# Side-chain swaps in a minibinder against a mobilization protein

The binder covers a mostly helical face of the target, where aromatic and aliphatic side chains lie among charged and polar ones. The target is a mobilization protein, or possibly one domain of it, and the 85-residue minibinder meets it mainly through its first two helices.

Target sequence: MDIELLHIKCKESTRKAFNEYKRQVDVRLFPFDKGLHENLKAQMFQDIGMSVTKYFVNNYSLSLEQLKYLDNTLNEYKMLAGKTADNYSKRHFNI

Starting binder: MSEEERRRLDEAYDLIFDELMDILELAFKAVVEGDPEAVEEMNEILEDLAELQDKMEPEDFADLLKELRGKSTKEIARIVKEKMQ

This is the structural model for those sequences.
Amino acid sequence: MDIELLHIKCKESTRKAFNEYKRQVDVRLFPFDKGLHENLKAQMFQDIGMSVTKYFVNNYSLSLEQLKYLDNTLNEYKMLAGKTADNYSKRHFNI
Amino acid sequence: MSEEERRRLDEAYDLIFDELMDILELAFKAVVEGDPEAVEEMNEILEDLAELQDKMEPEDFADLLKELRGKSTKEIARIVKEKMQ
Repeated sequence: MDIELLHIKCKESTRKAFNEYKRQVDVRLFPFDKGLHENLKAQMFQDIGMSVTKYFVNNYSLSLEQLKYLDNTLNEYKMLAGKTADNYSKRHFNI
Repeated sequence: MSEEERRRLDEAYDLIFDELMDILELAFKAVVEGDPEAVEEMNEILEDLAELQDKMEPEDFADLLKELRGKSTKEIARIVKEKMQ
């Protein structure tokens, strides 16, 4: 699978994970509960990380060094995704 | 929060997620190519964007990400560093 198709798959997976996060915020996070919110974010991160990692492992013969690069890059993305989720919930719940 | 304001913010956050994945694609390309300098440069860009997102309103951050469309890694790094000043 070329990198452009991997990008499409990754983009679909991350948007799906964020949409599920938003859906669960709407259904389960009333009133706001920080512990539950952290659990919803953690599930989103797990879905994103598993999907992206599986696509790379299944489609490329990555060296140990490249796998470390992939892991580092996923961690940076999860930080960005987490900040976006935090800001969404702050404005969603006006907190 | 009004329904209109909620919808507006939802749209901004959806755009942010989509645009961040386009930037992440550049980082994935560097990983696949095995270019450690390019990977480090992309990871620094992602860290800087995380800092900017804390400082910017969501619609402004979404506008920044739209500005980055189609630009090279070097151009993205320059624009992001300028915004951090």

Every structure and outcome here reflects how a prediction model sees the interface, and none is a laboratory measurement. At each step, a script swaps one or more binder residues in the incumbent, the best design so far, and the variant is compared with that incumbent.

## 1. F17→M

Binder F17, in helix 1, rests against target F18, M44, A81 and T84. The predicted verdict on this variant is stabilizing for binding, and it becomes the incumbent.

Methionine keeps F18, A81 and T84 but leaves M44. A flexible hydrophobic chain may settle here more easily than a ring in this background, though no added contact accounts for the gain.

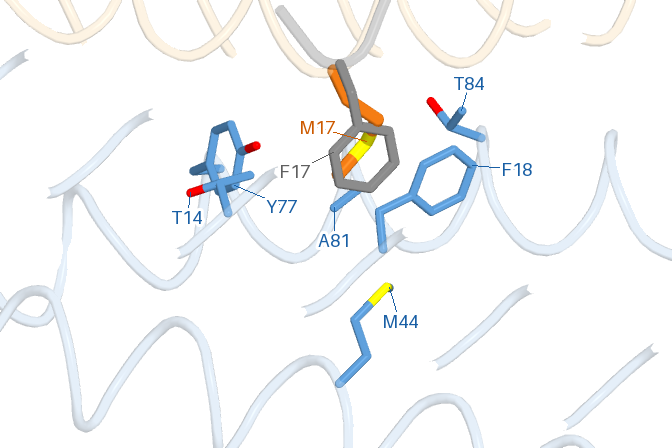
F17→M near target F18, M44, A81 and T84, with the old side chain in gray, the new one in orange and target residues in blue. In every panel, a dashed line is a polar contact in that particular model; the text goes by what most predictions agree on, which may be fewer bonds.

## 2. E47→K

Binder E47, in helix 2, lies against the like-charged target E76. The takeaway is that predicted binding holds steady, so the incumbent stays.

Lysine replaces the repulsion with a salt bridge to E76. The pair may be too exposed to water to contribute much.

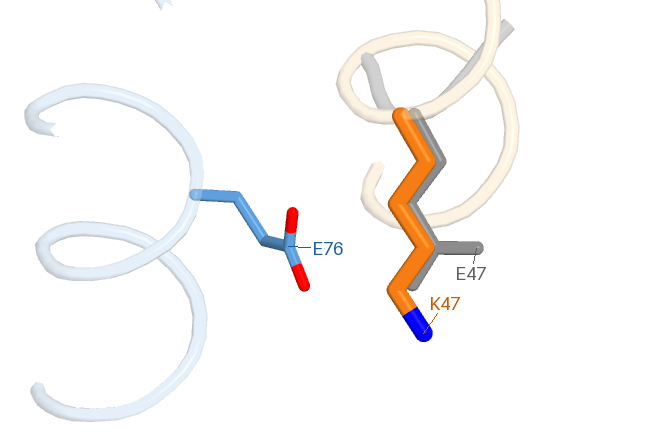
E47→K beside target E76.

## 3. L9→I/F28→L

Both positions lie in binder helix 1. L9 has no lasting target contact in the incumbent, while F28 sits on target V52, F56 and L70. Against the incumbent, the computed outcome is a gain, and both swaps carry forward.

I9 grazes target R91, and L28 keeps V52 and F56 without L70. Binder I16 and L20 pick up target T84 and A81, respectively. The helix may seat better, but neither swap can be credited alone.

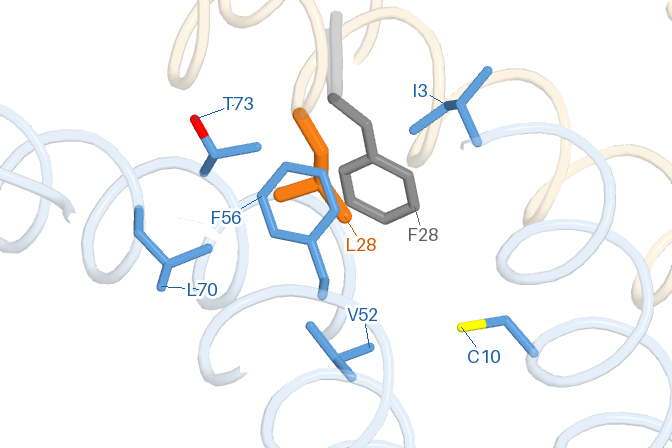
F28→L among target V52, F56, L70 and T73.

## 4. D22→H/G34→D

Binder D22, in helix 1, hydrogen-bonds to target H7 and forms a salt bridge with K11. Loop residue G34 just brushes target Q66. Checked in silico, the pair looks like a downgrade and is dropped.

H22 only skims H7, while D34 leans on Q66. Losing the salt bridge is a plausible cost, as is replacing a flexible loop glycine.

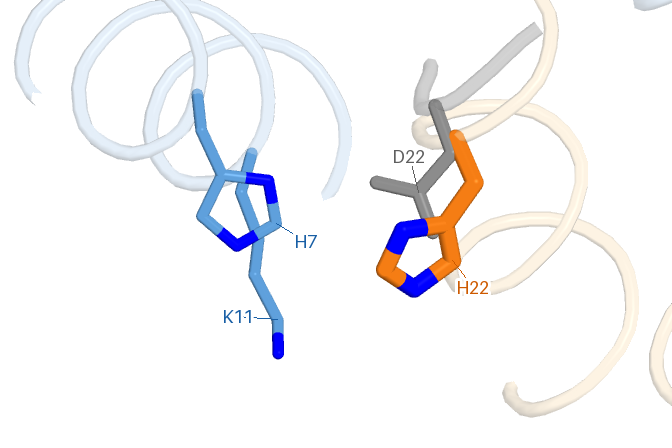
D22→H near target H7 and K11.

## 5. M17→F/E47→K

Binder M17 touches target F18, A81 and T84, and E47 still faces the negative charge of target E76. By the model's reckoning, the variant binds more strongly than the incumbent and replaces it.

The restored phenylalanine sits differently, reaching target Y21, K22 and Y88 as well as F18 and T84. K47 hardly meets E76, while binder D10 gains a salt bridge to target R91 and a hydrogen bond to H92. Given steps 1 and 2, the value of these swaps seems to depend on each other or on the changes from step 3.

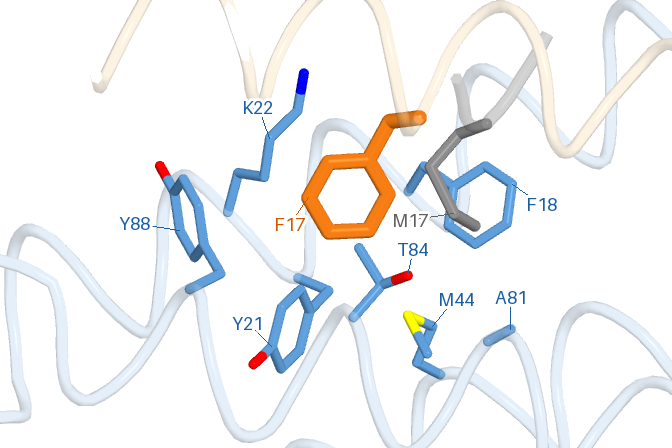
M17→F among target F18, Y21, K22, T84 and Y88.

## 6. D22→E/L24→W

In binder helix 1, D22 pairs with target K11 and L24 lies on target Y77. The modelled verdict is neutral for binding, leaving the incumbent in place.

E22 preserves the salt bridge. W24 spreads over target V52, T73, L74 and Y77 and hydrogen-bonds to T73. Binder D10, however, trades target R91 and H92 for K22, so gains and losses may cancel.

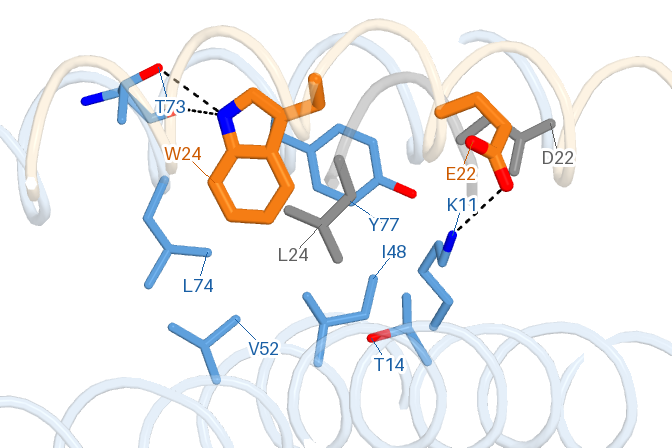
L24→W and D22→E with target K11, V52, T73, L74 and Y77.

## 7. M21→D

Binder M21, in helix 1, nestles among target K11, T14, R15 and F18. Predicted binding deteriorates sharply, and the swap is discarded.

Aspartate forms a salt bridge with R15 but no longer reaches T14 or F18. The charge pair probably cannot repay the loss of hydrophobic packing and the cost of stripping water from a carboxylate.

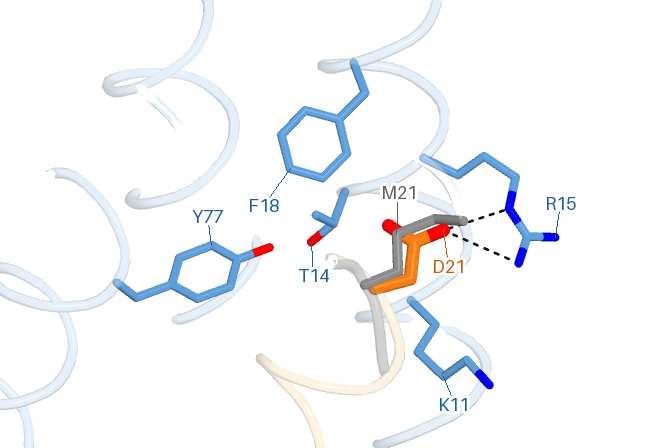
M21→D among target K11, T14, R15 and F18.

## 8. Q53→K

Binder Q53, in helix 2, lies against target K83 and T84 and hydrogen-bonds to T84 and the backbone of L80. Relative to the incumbent, the predicted outcome is a large loss, so glutamine stays.

Lysine touches only T84 and makes neither hydrogen bond. Their absence is the likely cause, perhaps compounded by a positive charge near K83.

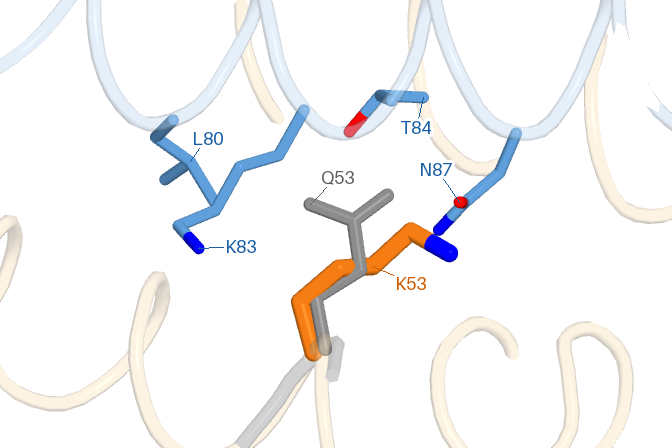
Q53→K near target L80, K83 and T84.

## 9. R6→Q/E25→Y

In binder helix 1, R6 rests on target H92, while E25 touches target H7 and forms a salt bridge with K11. In silico, the variant looks like a downgrade and is set aside.

Q6 leaves H92 and just grazes target R91. Y25 stays on H7 and hydrogen-bonds to target E4, but gives up K11. Either lost interaction could be responsible.

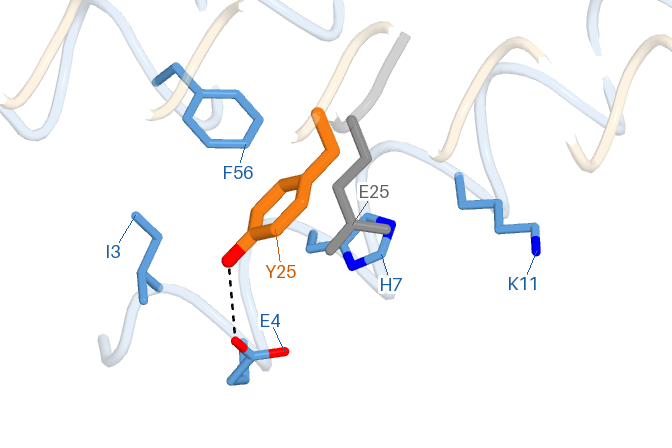
E25→Y near target E4, H7 and K11.

## 10. F17→M/A50→V

Binder F17 contacts target F18, Y21, K22, T84 and Y88, and A50, in helix 2, sits against target L80 and K83. The model reckons this variant a far weaker binder, and the incumbent stands.

M17 returns to F18, A81 and T84, while V50 touches target M79 and L80. Methionine helped in step 1 but here forfeits the ring's broader reach. Valine, branched and less suited to helices, may also share the blame.

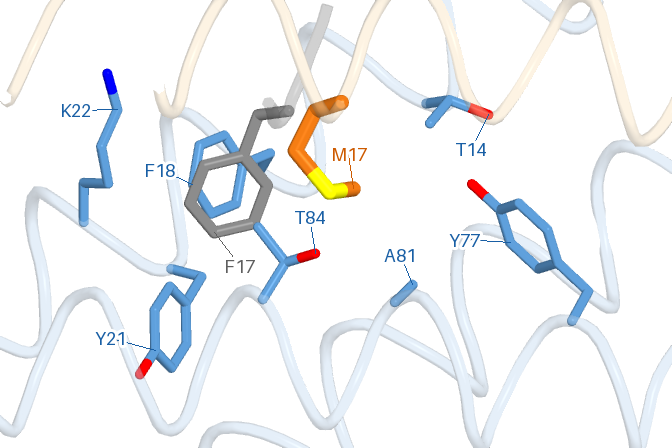
F17→M among target F18, Y21, K22, A81 and T84.

## 11. V31→P/K47→R

Binder V31, late in helix 1, packs against target Y69, L70 and T73 and makes a backbone hydrogen bond to Q66. K47 only skims target E76. The computed verdict is destabilizing for binding, and neither swap is kept.

The binder shifts on the target, and neither new residue holds a contact. Proline lacks a backbone amide hydrogen and may distort the helix, although the arginine is not tested separately.

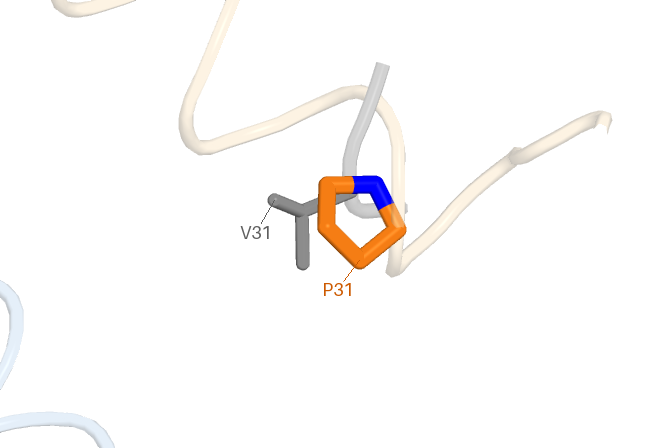
V31→P with the old binder laid onto the new pose, where no target residue is near enough to be drawn.

## 12. S2→T/V32→L

Binder S2, in the N-terminal loop, has no regular target partner. V32, in helix 1, touches target F56 and Y60 and hydrogen-bonds through its backbone to Q66. Predicted binding deteriorates, so the incumbent remains.

T2 is also free of the target, and L32 keeps valine's partners. Some packing by binder F17 and L20 disappears, but contacts at the swapped positions do not explain the result.

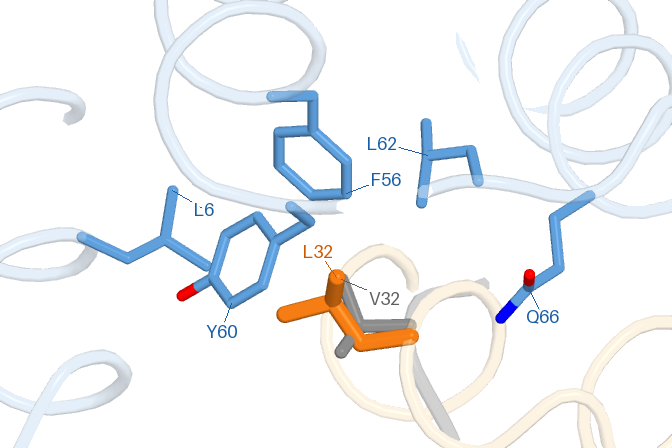
V32→L near target F56, Y60 and Q66.

## 13. D22→N/A27→S

In binder helix 1, D22 makes its salt bridge to target K11, and A27 lightly touches target T73. Compared with the incumbent, the modelled outcome is a large loss, and the pair is rejected.

N22 hydrogen-bonds to target H7 but loses K11, while S27 still just reaches T73. Together with steps 4 and 6, this suggests that position 22 favors an acid, though it never changes alone. Serine may also weaken the helix.

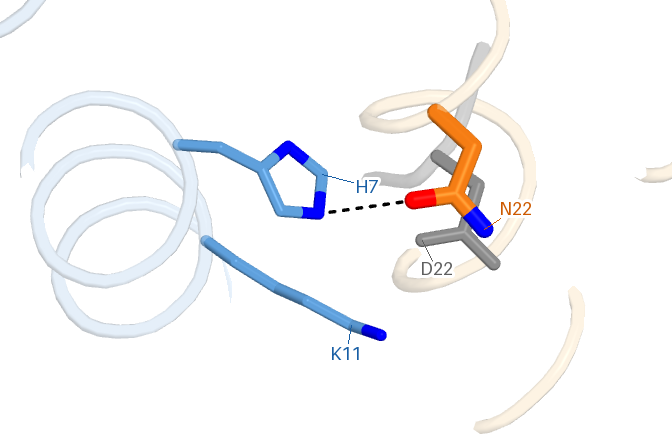
D22→N near target H7 and K11.

## 14. D10→E/F17→S

Binder D10, in helix 1, forms a salt bridge with target R91 and a hydrogen bond with H92. F17 fills the patch around target F18, Y21 and Y88. Checked computationally, this looks like a major downgrade and is not carried forward.

S17 retains only F18. E10 turns to hydrogen-bond with Y88 and approaches the like-charged target D26. Emptying the aromatic patch probably costs much, but the lost D10 contacts may count too.

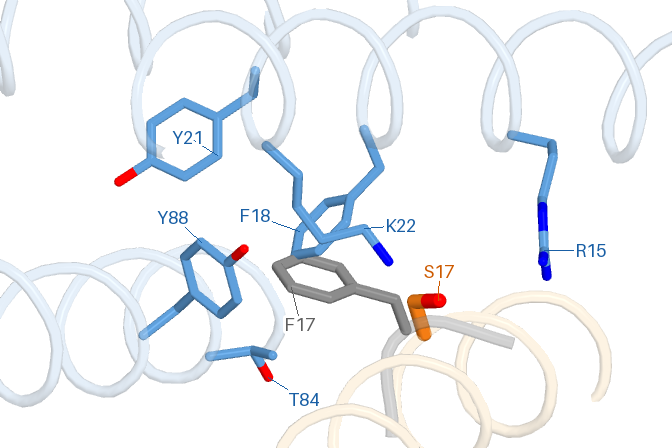
F17→S among target F18, Y21, K22, T84 and Y88.

## 15. Q53→M

Binder Q53 holds its hydrogen bonds to target T84 and the L80 backbone, alongside K83. By the model's estimate, the variant binds much more weakly than the incumbent, which is retained.

Methionine still lies against K83 and T84 but makes neither bond. Since both a charged and a nonpolar replacement fare badly, the amide's hydrogen bonding is probably what matters.

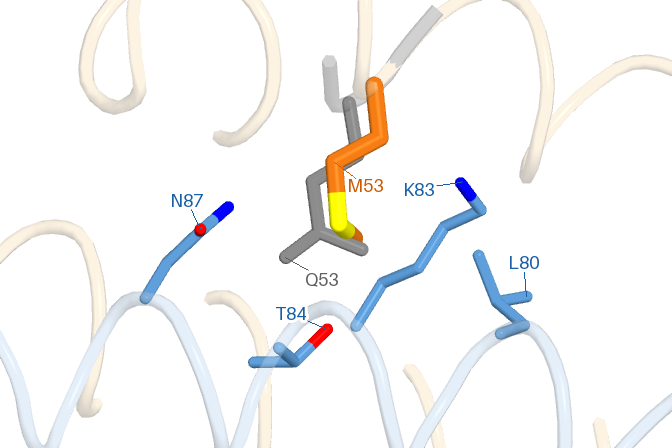
Q53→M near target L80, K83 and T84.

## 16. M21→Q

Binder M21 occupies the site formed by target K11, T14, R15 and F18. The predicted verdict is destabilizing for binding, and methionine stays.

Glutamine keeps T14, R15 and F18 and adds a hydrogen bond to T14, but leaves K11. The loss is smaller than with aspartate, consistent with a site that favors a long, nonpolar side chain.

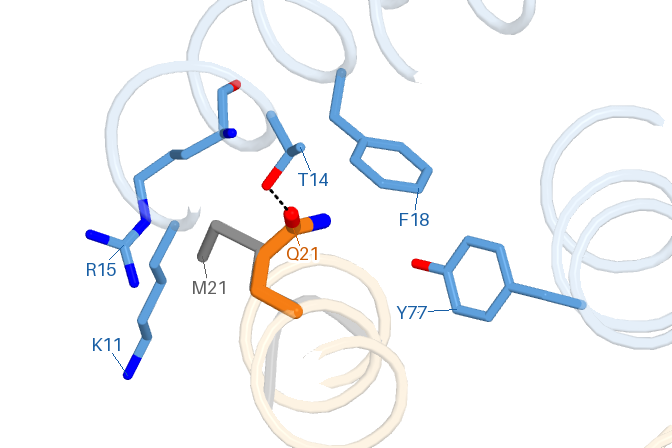
M21→Q among target K11, T14, R15 and F18.

## 17. D10→E/L28→M

Binder D10 engages target R91 and H92, while L28 rests on target V52 and F56. The takeaway is that computed binding deteriorates, so both swaps are dropped.

M28 extends to target L70, T73 and L74. E10 again abandons R91 and H92, this time for Y88 and a salt bridge with K22. The longer acid may unsettle this end of the helix, but its effect cannot be separated from the methionine's.

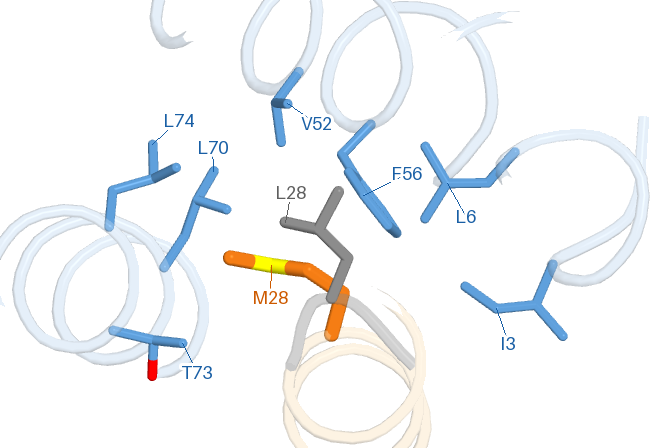
L28→M among target V52, F56, L70, T73 and L74.

## 18. V39→I/K47→E

In binder helix 2, V39 lies on target Y69 and K47 brushes target E76. With the incumbent as reference, the predicted outcome is a loss, and the variant is discarded.

I39 keeps Y69, while E47 again sets a negative charge beside E76. Repulsion may contribute, though removing it made little difference in step 2, and the isoleucine could also play a part.

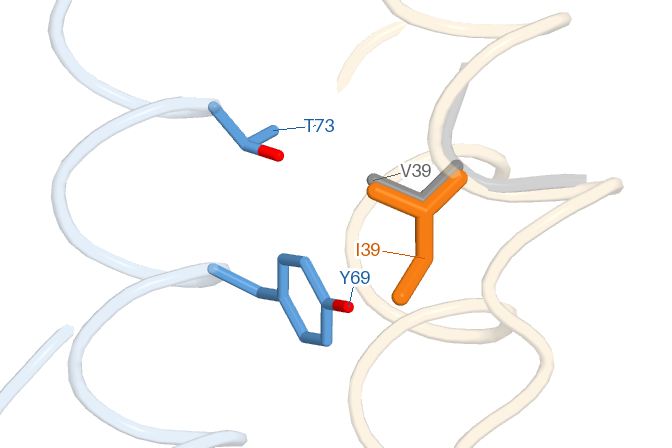
V39→I near target Y69 and T73.

## 19. L46→F

Binder L46, in helix 2, sits against target E76 and Y77. In silico, the swap looks like a downgrade, and leucine is kept.

Phenylalanine adds target L80, but binder R6 and D10 lose target H92, and F17 loses target Y21. The bulkier ring may nudge the binder enough to loosen distant contacts.

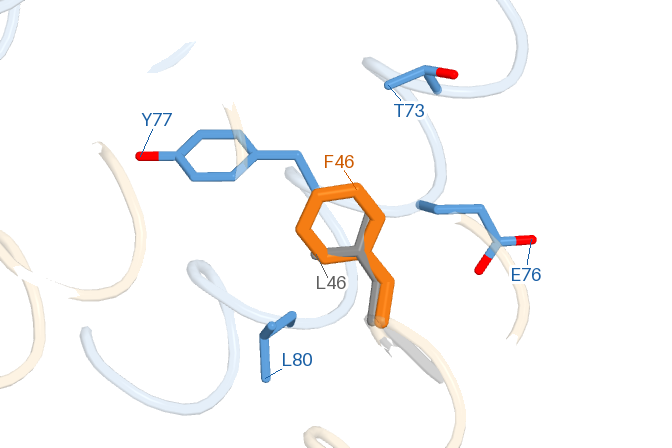
L46→F among target E76, Y77 and L80.

## The resulting design

The best design is the one from step 5. It differs from the start by L9→I/F28→L/E47→K, with position 17 back at phenylalanine. It is predicted to bind far better than the starting binder, and its interface is modelled with confidence.

Final binder: MSEEERRRIDEAYDLIFDELMDILELALKAVVEGDPEAVEEMNEILKDLAELQDKMEPEDFADLLKELRGKSTKEIARIVKEKMQ

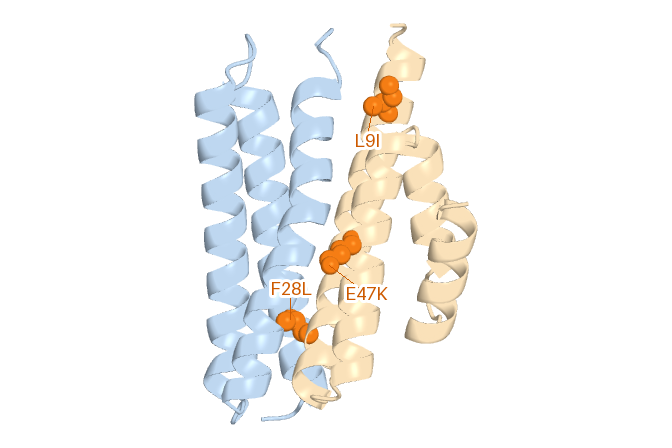
The whole complex, with the target in pale blue, the binder in pale orange and side chains that differ from the start as orange spheres.

## What the target wants from a binder

The predictions favor a hydrophobic stripe along binder helix 1. Position 21 suits a long, nonpolar side chain against target T14 and F18. Position 17 suits a large hydrophobe, in the final background a phenylalanine among target F18, Y21 and Y88. Binder L28, V31 and V32 continue the stripe across target V52, F56, Y60, Y69 and L70.

The clearest polar preference is glutamine at binder position 53, hydrogen-bonded to target T84 and the L80 backbone. Paired swaps give weaker support for acids at binder 22 and 25 facing target K11, aspartate at 10 facing target R91 and H92, and lysine at 47 near target E76.

The predictions disfavor polar residues at binder 21, lysine or methionine at 53, and phenylalanine at 46. Serine at 17 and proline at 31 are also suspect, though neither is tested alone. Covering more of the target is not enough, since variants with wider-reaching side chains at binder 24, 28 or 46 bring no predicted gain.